A binder for the Rho-binding antiterminator from Shewanella faces a mixed surface. Acidic side chains sit among hydrophobic ones on a helix, and the neighboring strands offer threonines, a phenylalanine and charges of both signs. The problem is to cover the greasy parts without burying a charge that has no partner.

The target sequence is: MKQSEEQNILACEYHDYIEIICLYRYNVTITLTDNRLIQGQFHTTGFTTHQQHKYEVIKGFDDNQHPIEVKLTEIVKIDVNNQNAQFSSVRFDL

The starting design, a 92-residue minibinder, is: NEEEEEEIRDEMIEILEELKDQLMQYKMMIMKRLLEHPDADEVLERIRELRKKIIKMIFELEAGEDLEEQYEILMEIIEQYIEIVEAVIALQ

Backbone model:
């Protein structure tokens, strides 16, 4: 049943993980769809507008204190580096 | 007693999970159909903030936090949820 229109029930579960890492300000390593790794701490989500389309992003800072934004649709996996976190790893269903 | 407290705790978690899921459904509806509304950003922010409170409370309940304090927080969450639902209706 996990068809494209109904997959957002499972996609809703993925949003919980995004919100958890922001709530506790975990240090995470995010794996992107192009296999790049981004390491940092993220504190909120928001939207970025490009050509009148809004894209949801997670916002934070990398380990060098540079601000970063990651589109949620580009995330493949999140690994949490903190000890005793609510979860250690999650892989997004592409 | 402890058995009754665990039943109450489980019921509170169930309510919070339902509210959390309903808020996500409202978020998706806004993102799909109402993003151009001038108030959409504000409602989305309210949804985001309330979902964070709910997630935190679920973890605190699972950790065994005091039910009396948690009951007060649950009532605040329910009031905020109702306000969000009214705001979502106003977007439509």
């Amino acid at each position: 049943m996990k068809q494209s229109e109904e997959q957002n029930i499972l996609a809703c579960e993925y949003h919980d993980y995004i919100e958890i890492i922001c709530l506790y300000r975990y240090n995470v390593t995010i794996t992107l769809t192009d296999n790049r790794l981004i390491q940092g701490q993220f504190h909120t989500t928001g939207f970025t507008t490009h050509q009148q389309h809004k894209y949801e992003v997670i916002k934070g800072f990398d380990d060098n204190q540079h601000p970063i934004e990651v589109k949620l649709t580009e995330i493949v996996k999140i690994d949490v580096n903190n000890q005793n976190a609510q979860f250690s790893s999650v892989r997004f269903d592409l | 007693n402890e058995e009754e407290e665990e039943e109450i705790r489980d019921e509170m978690i169930e309510i919070l999970e339902e509210l959390k899921d309903q808020l996500m459904q409202y978020k998706m509806m806004i993102m799909k159909r109402l993003l151009e509304h001038p108030d959409a950003d504000e409602v989305l922010e309210r949804i985001r903030e309330l979902r964070k409170k709910i997630i935190k409370m679920i973890f605190e309940l699972e950790a065994g936090e005091d039910l009396e304090e948690q009951y007060e927080i649950l009532m605040e969450i329910i009031e905020q949820y109702i306000e969000i639902v009214e705001a979502v209706i106003a977007l439509q």

None of these binders has been made or assayed, so every structure and binding effect is a prediction. The binder meets the target with its first two helices and the loop between them. Each variant is built on and compared with the parent, the best design so far.

The first variant combines Asp41Pro and Phe59Gln, and predicted affinity falls sharply. In the parent, both sit on helix 2: Asp41 forms a salt bridge with target Lys54, and Phe59 lies against target Ile20, Tyr24 and Gln86. The variant has no reliable placement, and either the lost charge or the lost ring could be responsible.

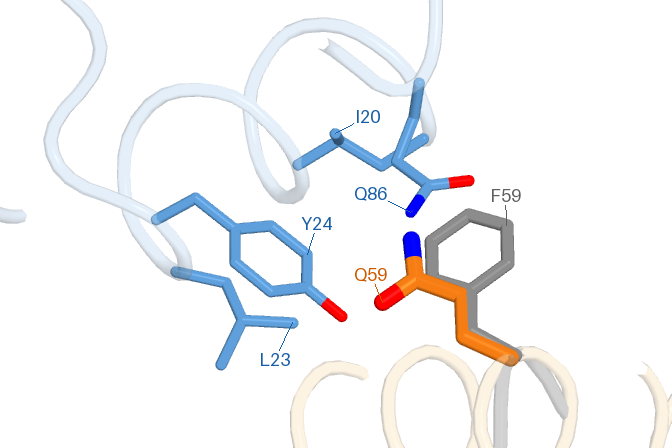
Phe59Gln, laid onto the parent's pose near target Ile20, Leu23, Tyr24 and Gln86, with the old side chain gray, the new one orange and target residues blue. In every panel, a dashed line is a polar contact in that particular model; a bond that most other predictions lack is treated as absent in the text.

With Leu35Ile and Phe59Trp, predicted affinity drops steeply, and the binding geometry is again uncertain. The parent's loop residue Leu35 rests against target Lys54. Both replacements are hydrophobic, which suggests that shape matters at one or both positions.

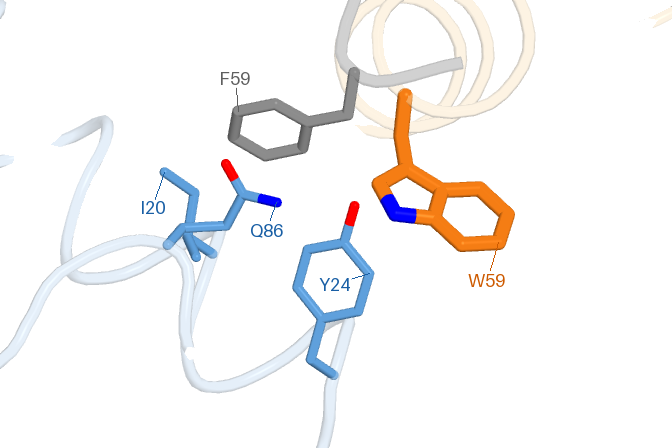
Phe59Trp with target Ile20, Tyr24 and Gln86.

Asp41Gln alone lowers predicted affinity. The neutral amide only grazes target Phe47 and Lys54, and the salt bridge is gone. Binder Arg51 also loses target Glu19, while binder Arg48 and Lys52 pick it up. A negative charge at 41 probably helps hold helix 2 in place.

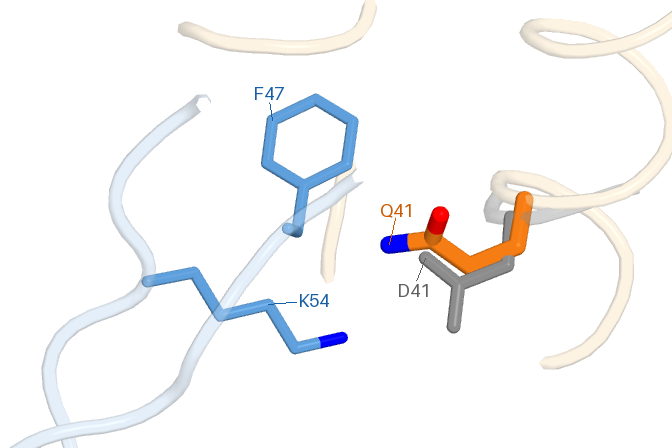
Asp41Gln beside target Phe47 and Lys54.

Met24Ile with Leu35Tyr brings a large fall in predicted affinity. On helix 1, Ile24 touches target Cys12 and His15 as methionine does, and Tyr35 still meets target Lys54. However, binder Glu17 and Asp21 now approach target Asp16, so repulsion between acids may contribute.

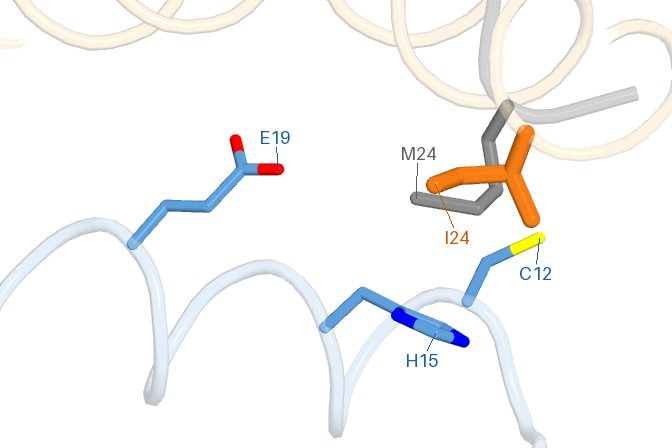
Met24Ile with target Cys12, His15 and Glu19.

Under Met24Arg, predicted affinity falls a long way. Arginine keeps the contact with target Cys12, loses His15 and gains no salt bridge. This spot seems to suit a flexible nonpolar chain better than a charged one.

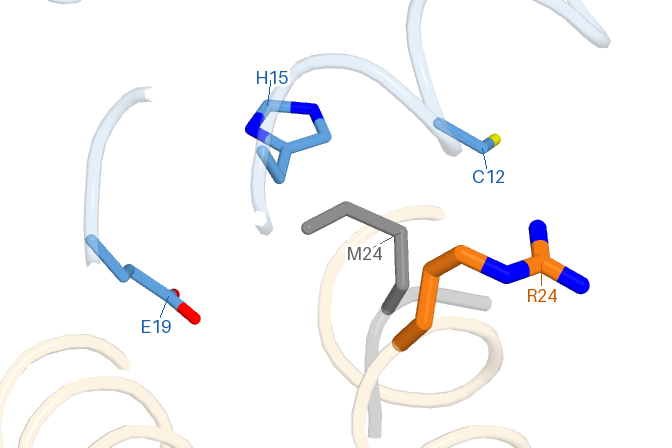
Met24Arg among target Cys12, His15 and Glu19.

Next come Leu35Arg and Leu44Gln, and predicted affinity plunges, with no trustworthy model of the complex. Arginine could put a positive charge beside target Lys54, while glutamine replaces a helix 2 leucine that covers target Phe47. Either could be costly.

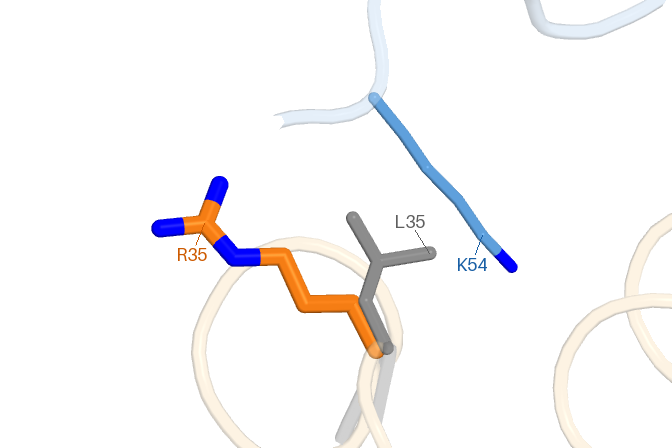
Leu35Arg, laid onto the parent's pose, with target Lys54.

Glu17Ile with Glu45Asn raises predicted affinity, and this variant becomes the parent. Neither position touches the target consistently, before or after, and binder Asp21 even moves close to target Asp16. The contacts do not explain the gain, though shedding two negative charges might ease the approach to an acidic patch.

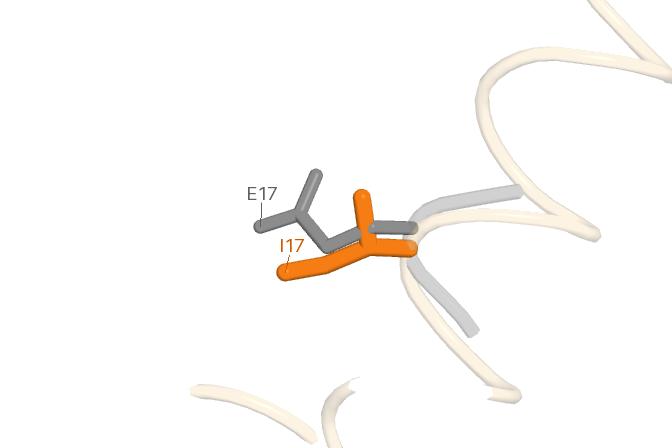
Glu17Ile, with no target residue close enough to draw.

Met24Pro sends predicted affinity far down and leaves the binder's position unresolved. Proline cannot donate a backbone hydrogen bond, so it probably distorts helix 1, besides removing the methionine that reaches target Cys12 and His15.

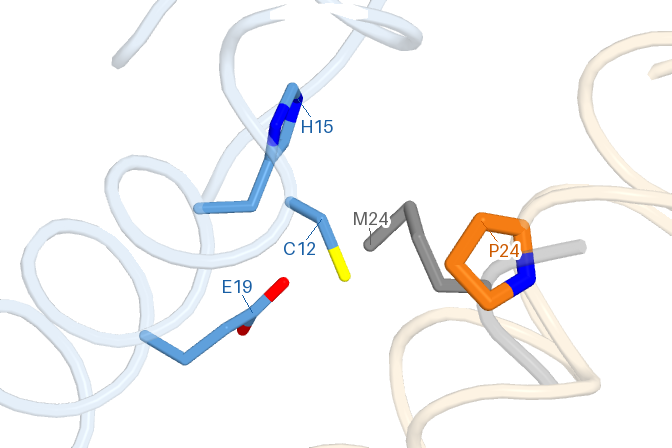
Met24Pro with target Cys12, His15 and Glu19.

For Met24His with Met31Lys, predicted affinity falls heavily. His24 retains target His15 but loses Cys12, while Lys31, further along helix 1, stays against target Phe47. Helix 2 gains some contacts but loses those from binder Asp41 to target Lys54 and binder Lys56 to target Leu23. This pair alone cannot show which change does the damage.

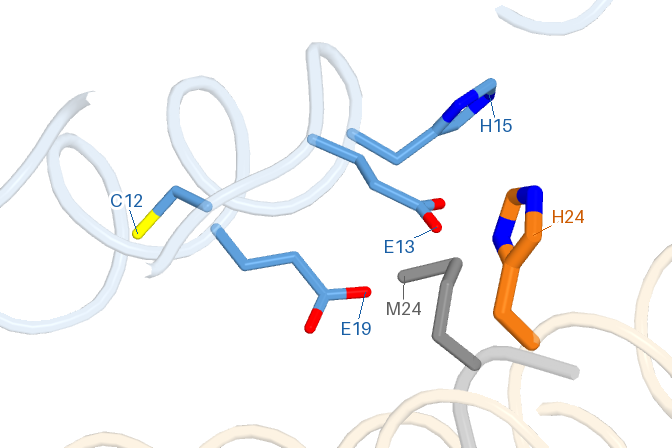
Met24His near target Cys12, Glu13, His15 and Glu19.

With Lys52Met, predicted affinity rises, and the change is carried forward. The helix 2 lysine only brushes target Glu19, Leu23 and His43, whereas methionine settles against Glu19, Cys22 and Leu23. An uncharged chain likely fits this partly hydrophobic patch better. Binder Met28 and Lys32 also reach target Ile9, and binder Asp21 no longer crowds target Asp16.

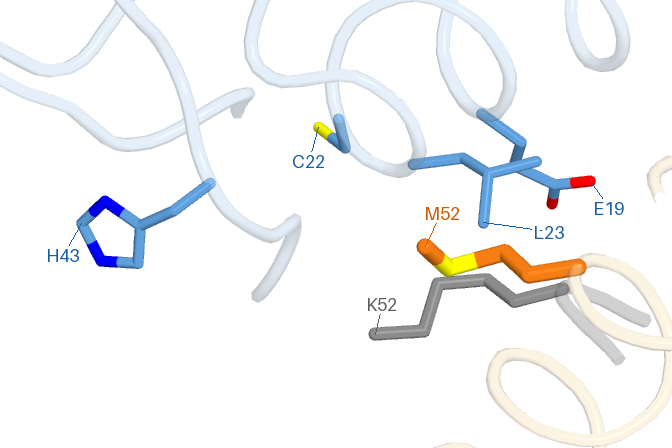
Lys52Met with target Glu19, Cys22, Leu23 and His43.

Asp41Glu with Ile73Gly increases predicted affinity, and both changes pass into the parent. Asp41 by now hardly reaches target Lys54. Glutamate, one carbon longer, restores the salt bridge and lies against target Phe47, while binder Arg48 gains contacts with target Thr45, including a backbone hydrogen bond. Position 73, on helix 3, has no lasting target contact either way. Glutamate is the likelier cause, but it is not tested alone.

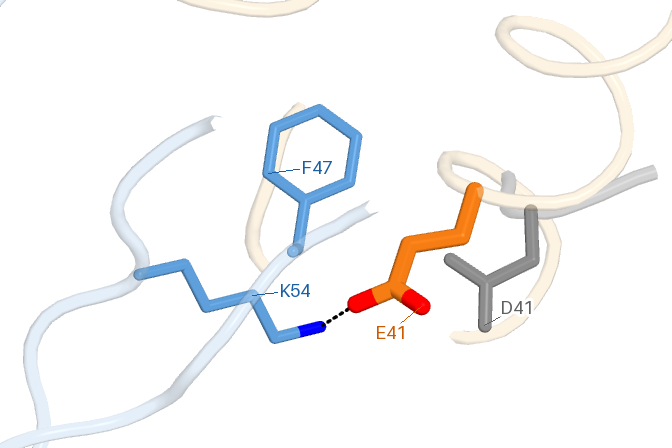
Asp41Glu beside target Phe47 and Lys54.

Leu34Tyr leaves predicted affinity about level, so the parent stays. Neither side chain at this loop position engages the target steadily. Binder Arg48 loses some contact with target Thr45, at no evident cost.

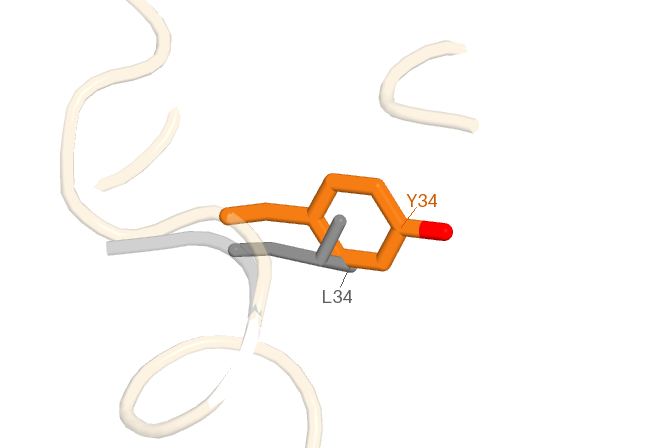
Leu34Tyr, with no target residue near enough to show.

Arg48Ser with Arg51Asn cuts predicted affinity severely. In the parent's helix 2, Arg48 hydrogen-bonds to target Thr44 and Thr45, and Arg51 forms salt bridges with target Asp16 and Glu19. Ser48 scarcely reaches the target, and Asn51 touches Glu19 without an ionic bond. These short, neutral side chains probably leave the target's acids poorly compensated.

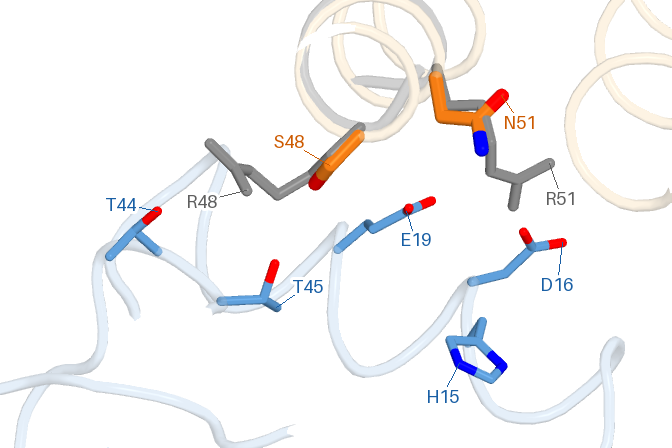
Arg48Ser and Arg51Asn with target His15, Asp16, Glu19, Thr44 and Thr45.

After Glu62Met, predicted affinity is essentially unchanged, and the change is set aside. This helix 2 position has no regular partner in either form, and the loss of binder Ile55's contact with target Asp16 appears tolerable.

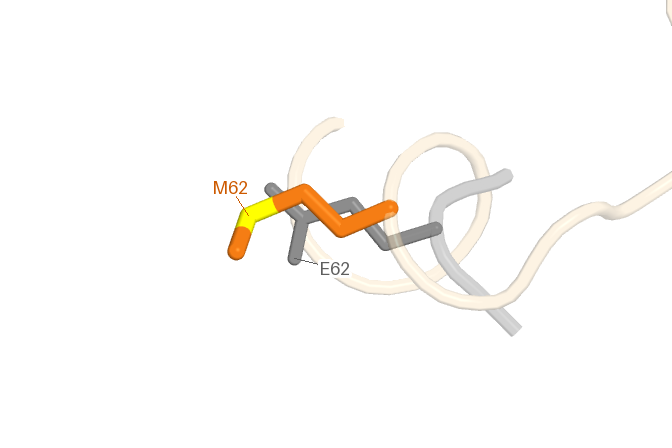
Glu62Met, with no target residue within drawing distance.

Glu2Ser with Glu36Asp also holds predicted affinity steady and is not kept. Neither position, on helix 1 and the loop respectively, makes a stable target contact before or after. Removing an acid is evidently not always enough for a gain.

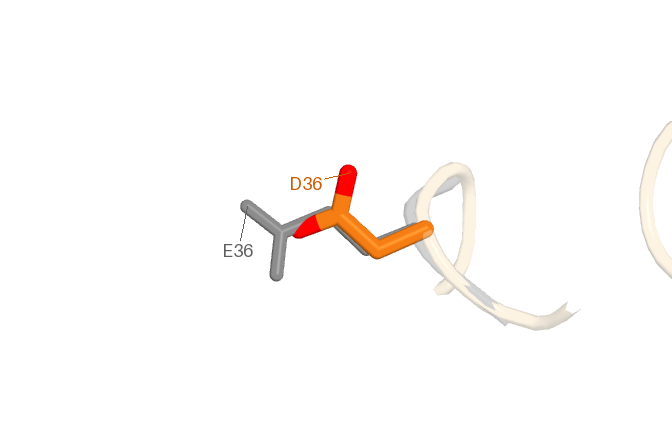
Glu36Asp, with no nearby target residue to draw.

With Arg48Thr and Met57Val, predicted affinity hardly moves, and the parent remains. Thr48 gives up the hydrogen bonds to target Thr44 and Thr45 and touches Glu19 instead. Position 57 stays out of the interface, while a few contacts shift elsewhere. Arg48 thus looks replaceable, pointing to Arg51 as the likelier source of the loss when both arginines go.

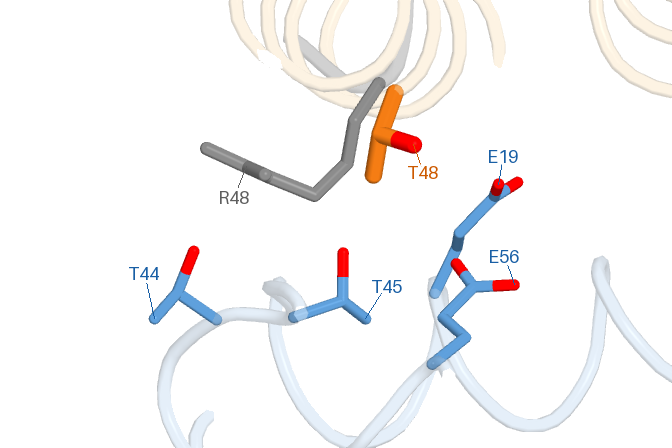
Arg48Thr with target Glu19, Thr44, Thr45 and Glu56.

Lys20Tyr with Met24Trp lowers predicted affinity. The binder adopts a different pose, and the salt bridge from Lys20 on helix 1 to target Asp16 disappears. Tyr20 hydrogen-bonds to target Thr45 and Glu56, while Trp24 leaves target Cys12 and His15 for Glu19, Cys22, Thr44 and Thr45. The rings may be too bulky for the original arrangement, and their new contacts apparently do not compensate.

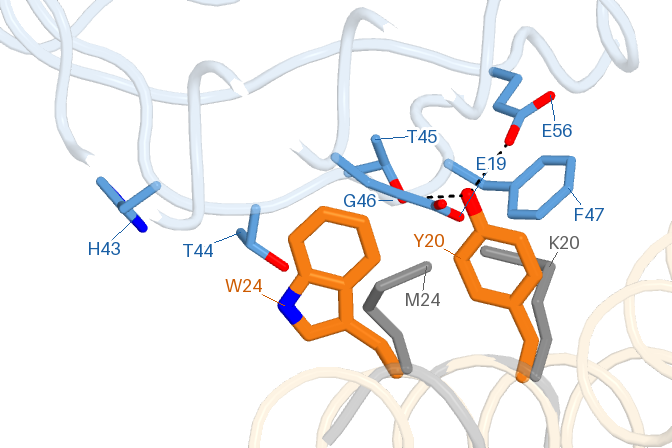
Met24Trp and Lys20Tyr, with the old binder laid onto the new pose, near target Glu19, Thr44, Thr45, Phe47 and Glu56.

Met31Lys alone makes little difference to predicted affinity and is not adopted. Lysine keeps the contact with target Phe47 and adds a salt bridge to target Glu56, perhaps offsetting the cost of desolvating its charge. Although the parent has changed since, this suggests that Met24His drives the fall when the two are paired.

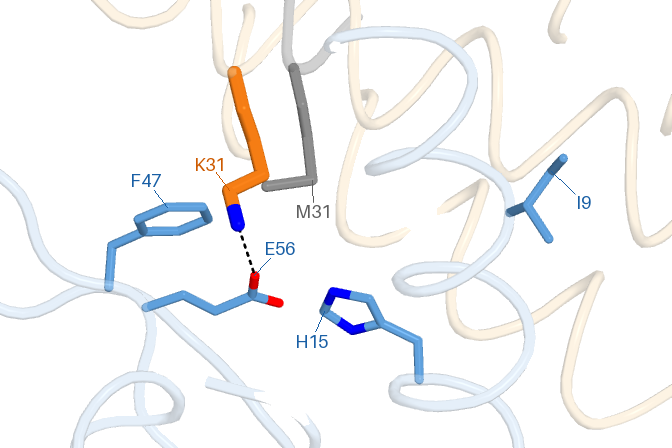
Met31Lys with target Ile9, His15, Phe47 and Glu56.

The best design carries Glu17Ile, Asp41Glu, Glu45Asn, Lys52Met and Ile73Gly. Its predicted affinity is far above that of the start, and its interface is modelled with confidence.

Its sequence is: NEEEEEEIRDEMIEILIELKDQLMQYKMMIMKRLLEHPDAEEVLNRIRELRMKIIKMIFELEAGEDLEEQYEGLMEIIEQYIEIVEAVIALQ

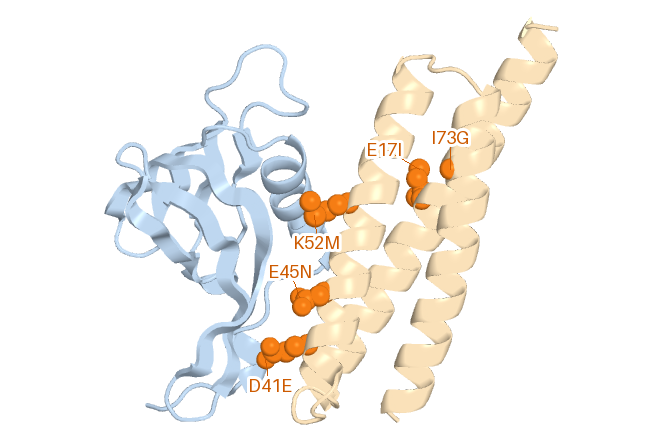
The final complex, with the target pale blue, the binder pale orange and side chains that differ from the start as orange spheres.

For this target, the predictions favor flexible nonpolar side chains along its helix: methionine at binder position 24 against target Cys12 and His15, and at 52 against target Cys22 and Leu23. They also favor complementary charges, with binder Lys20 and Arg51 facing target Asp16 and Glu19, binder Lys27 facing target Glu56, and binder Glu41 reaching target Lys54. Binder Leu35 and Leu44 cover target Phe47, and binder Phe59 covers target Ile20 and Tyr24, although these three are changed only in pairs. Binder positions 31 and 48 appear more forgiving. The models argue against charged, rigid or bulky replacements for Met24, a neutral residue at 41, the loss of both arginines on helix 2, and, more tentatively, crowding target Asp16 with acids.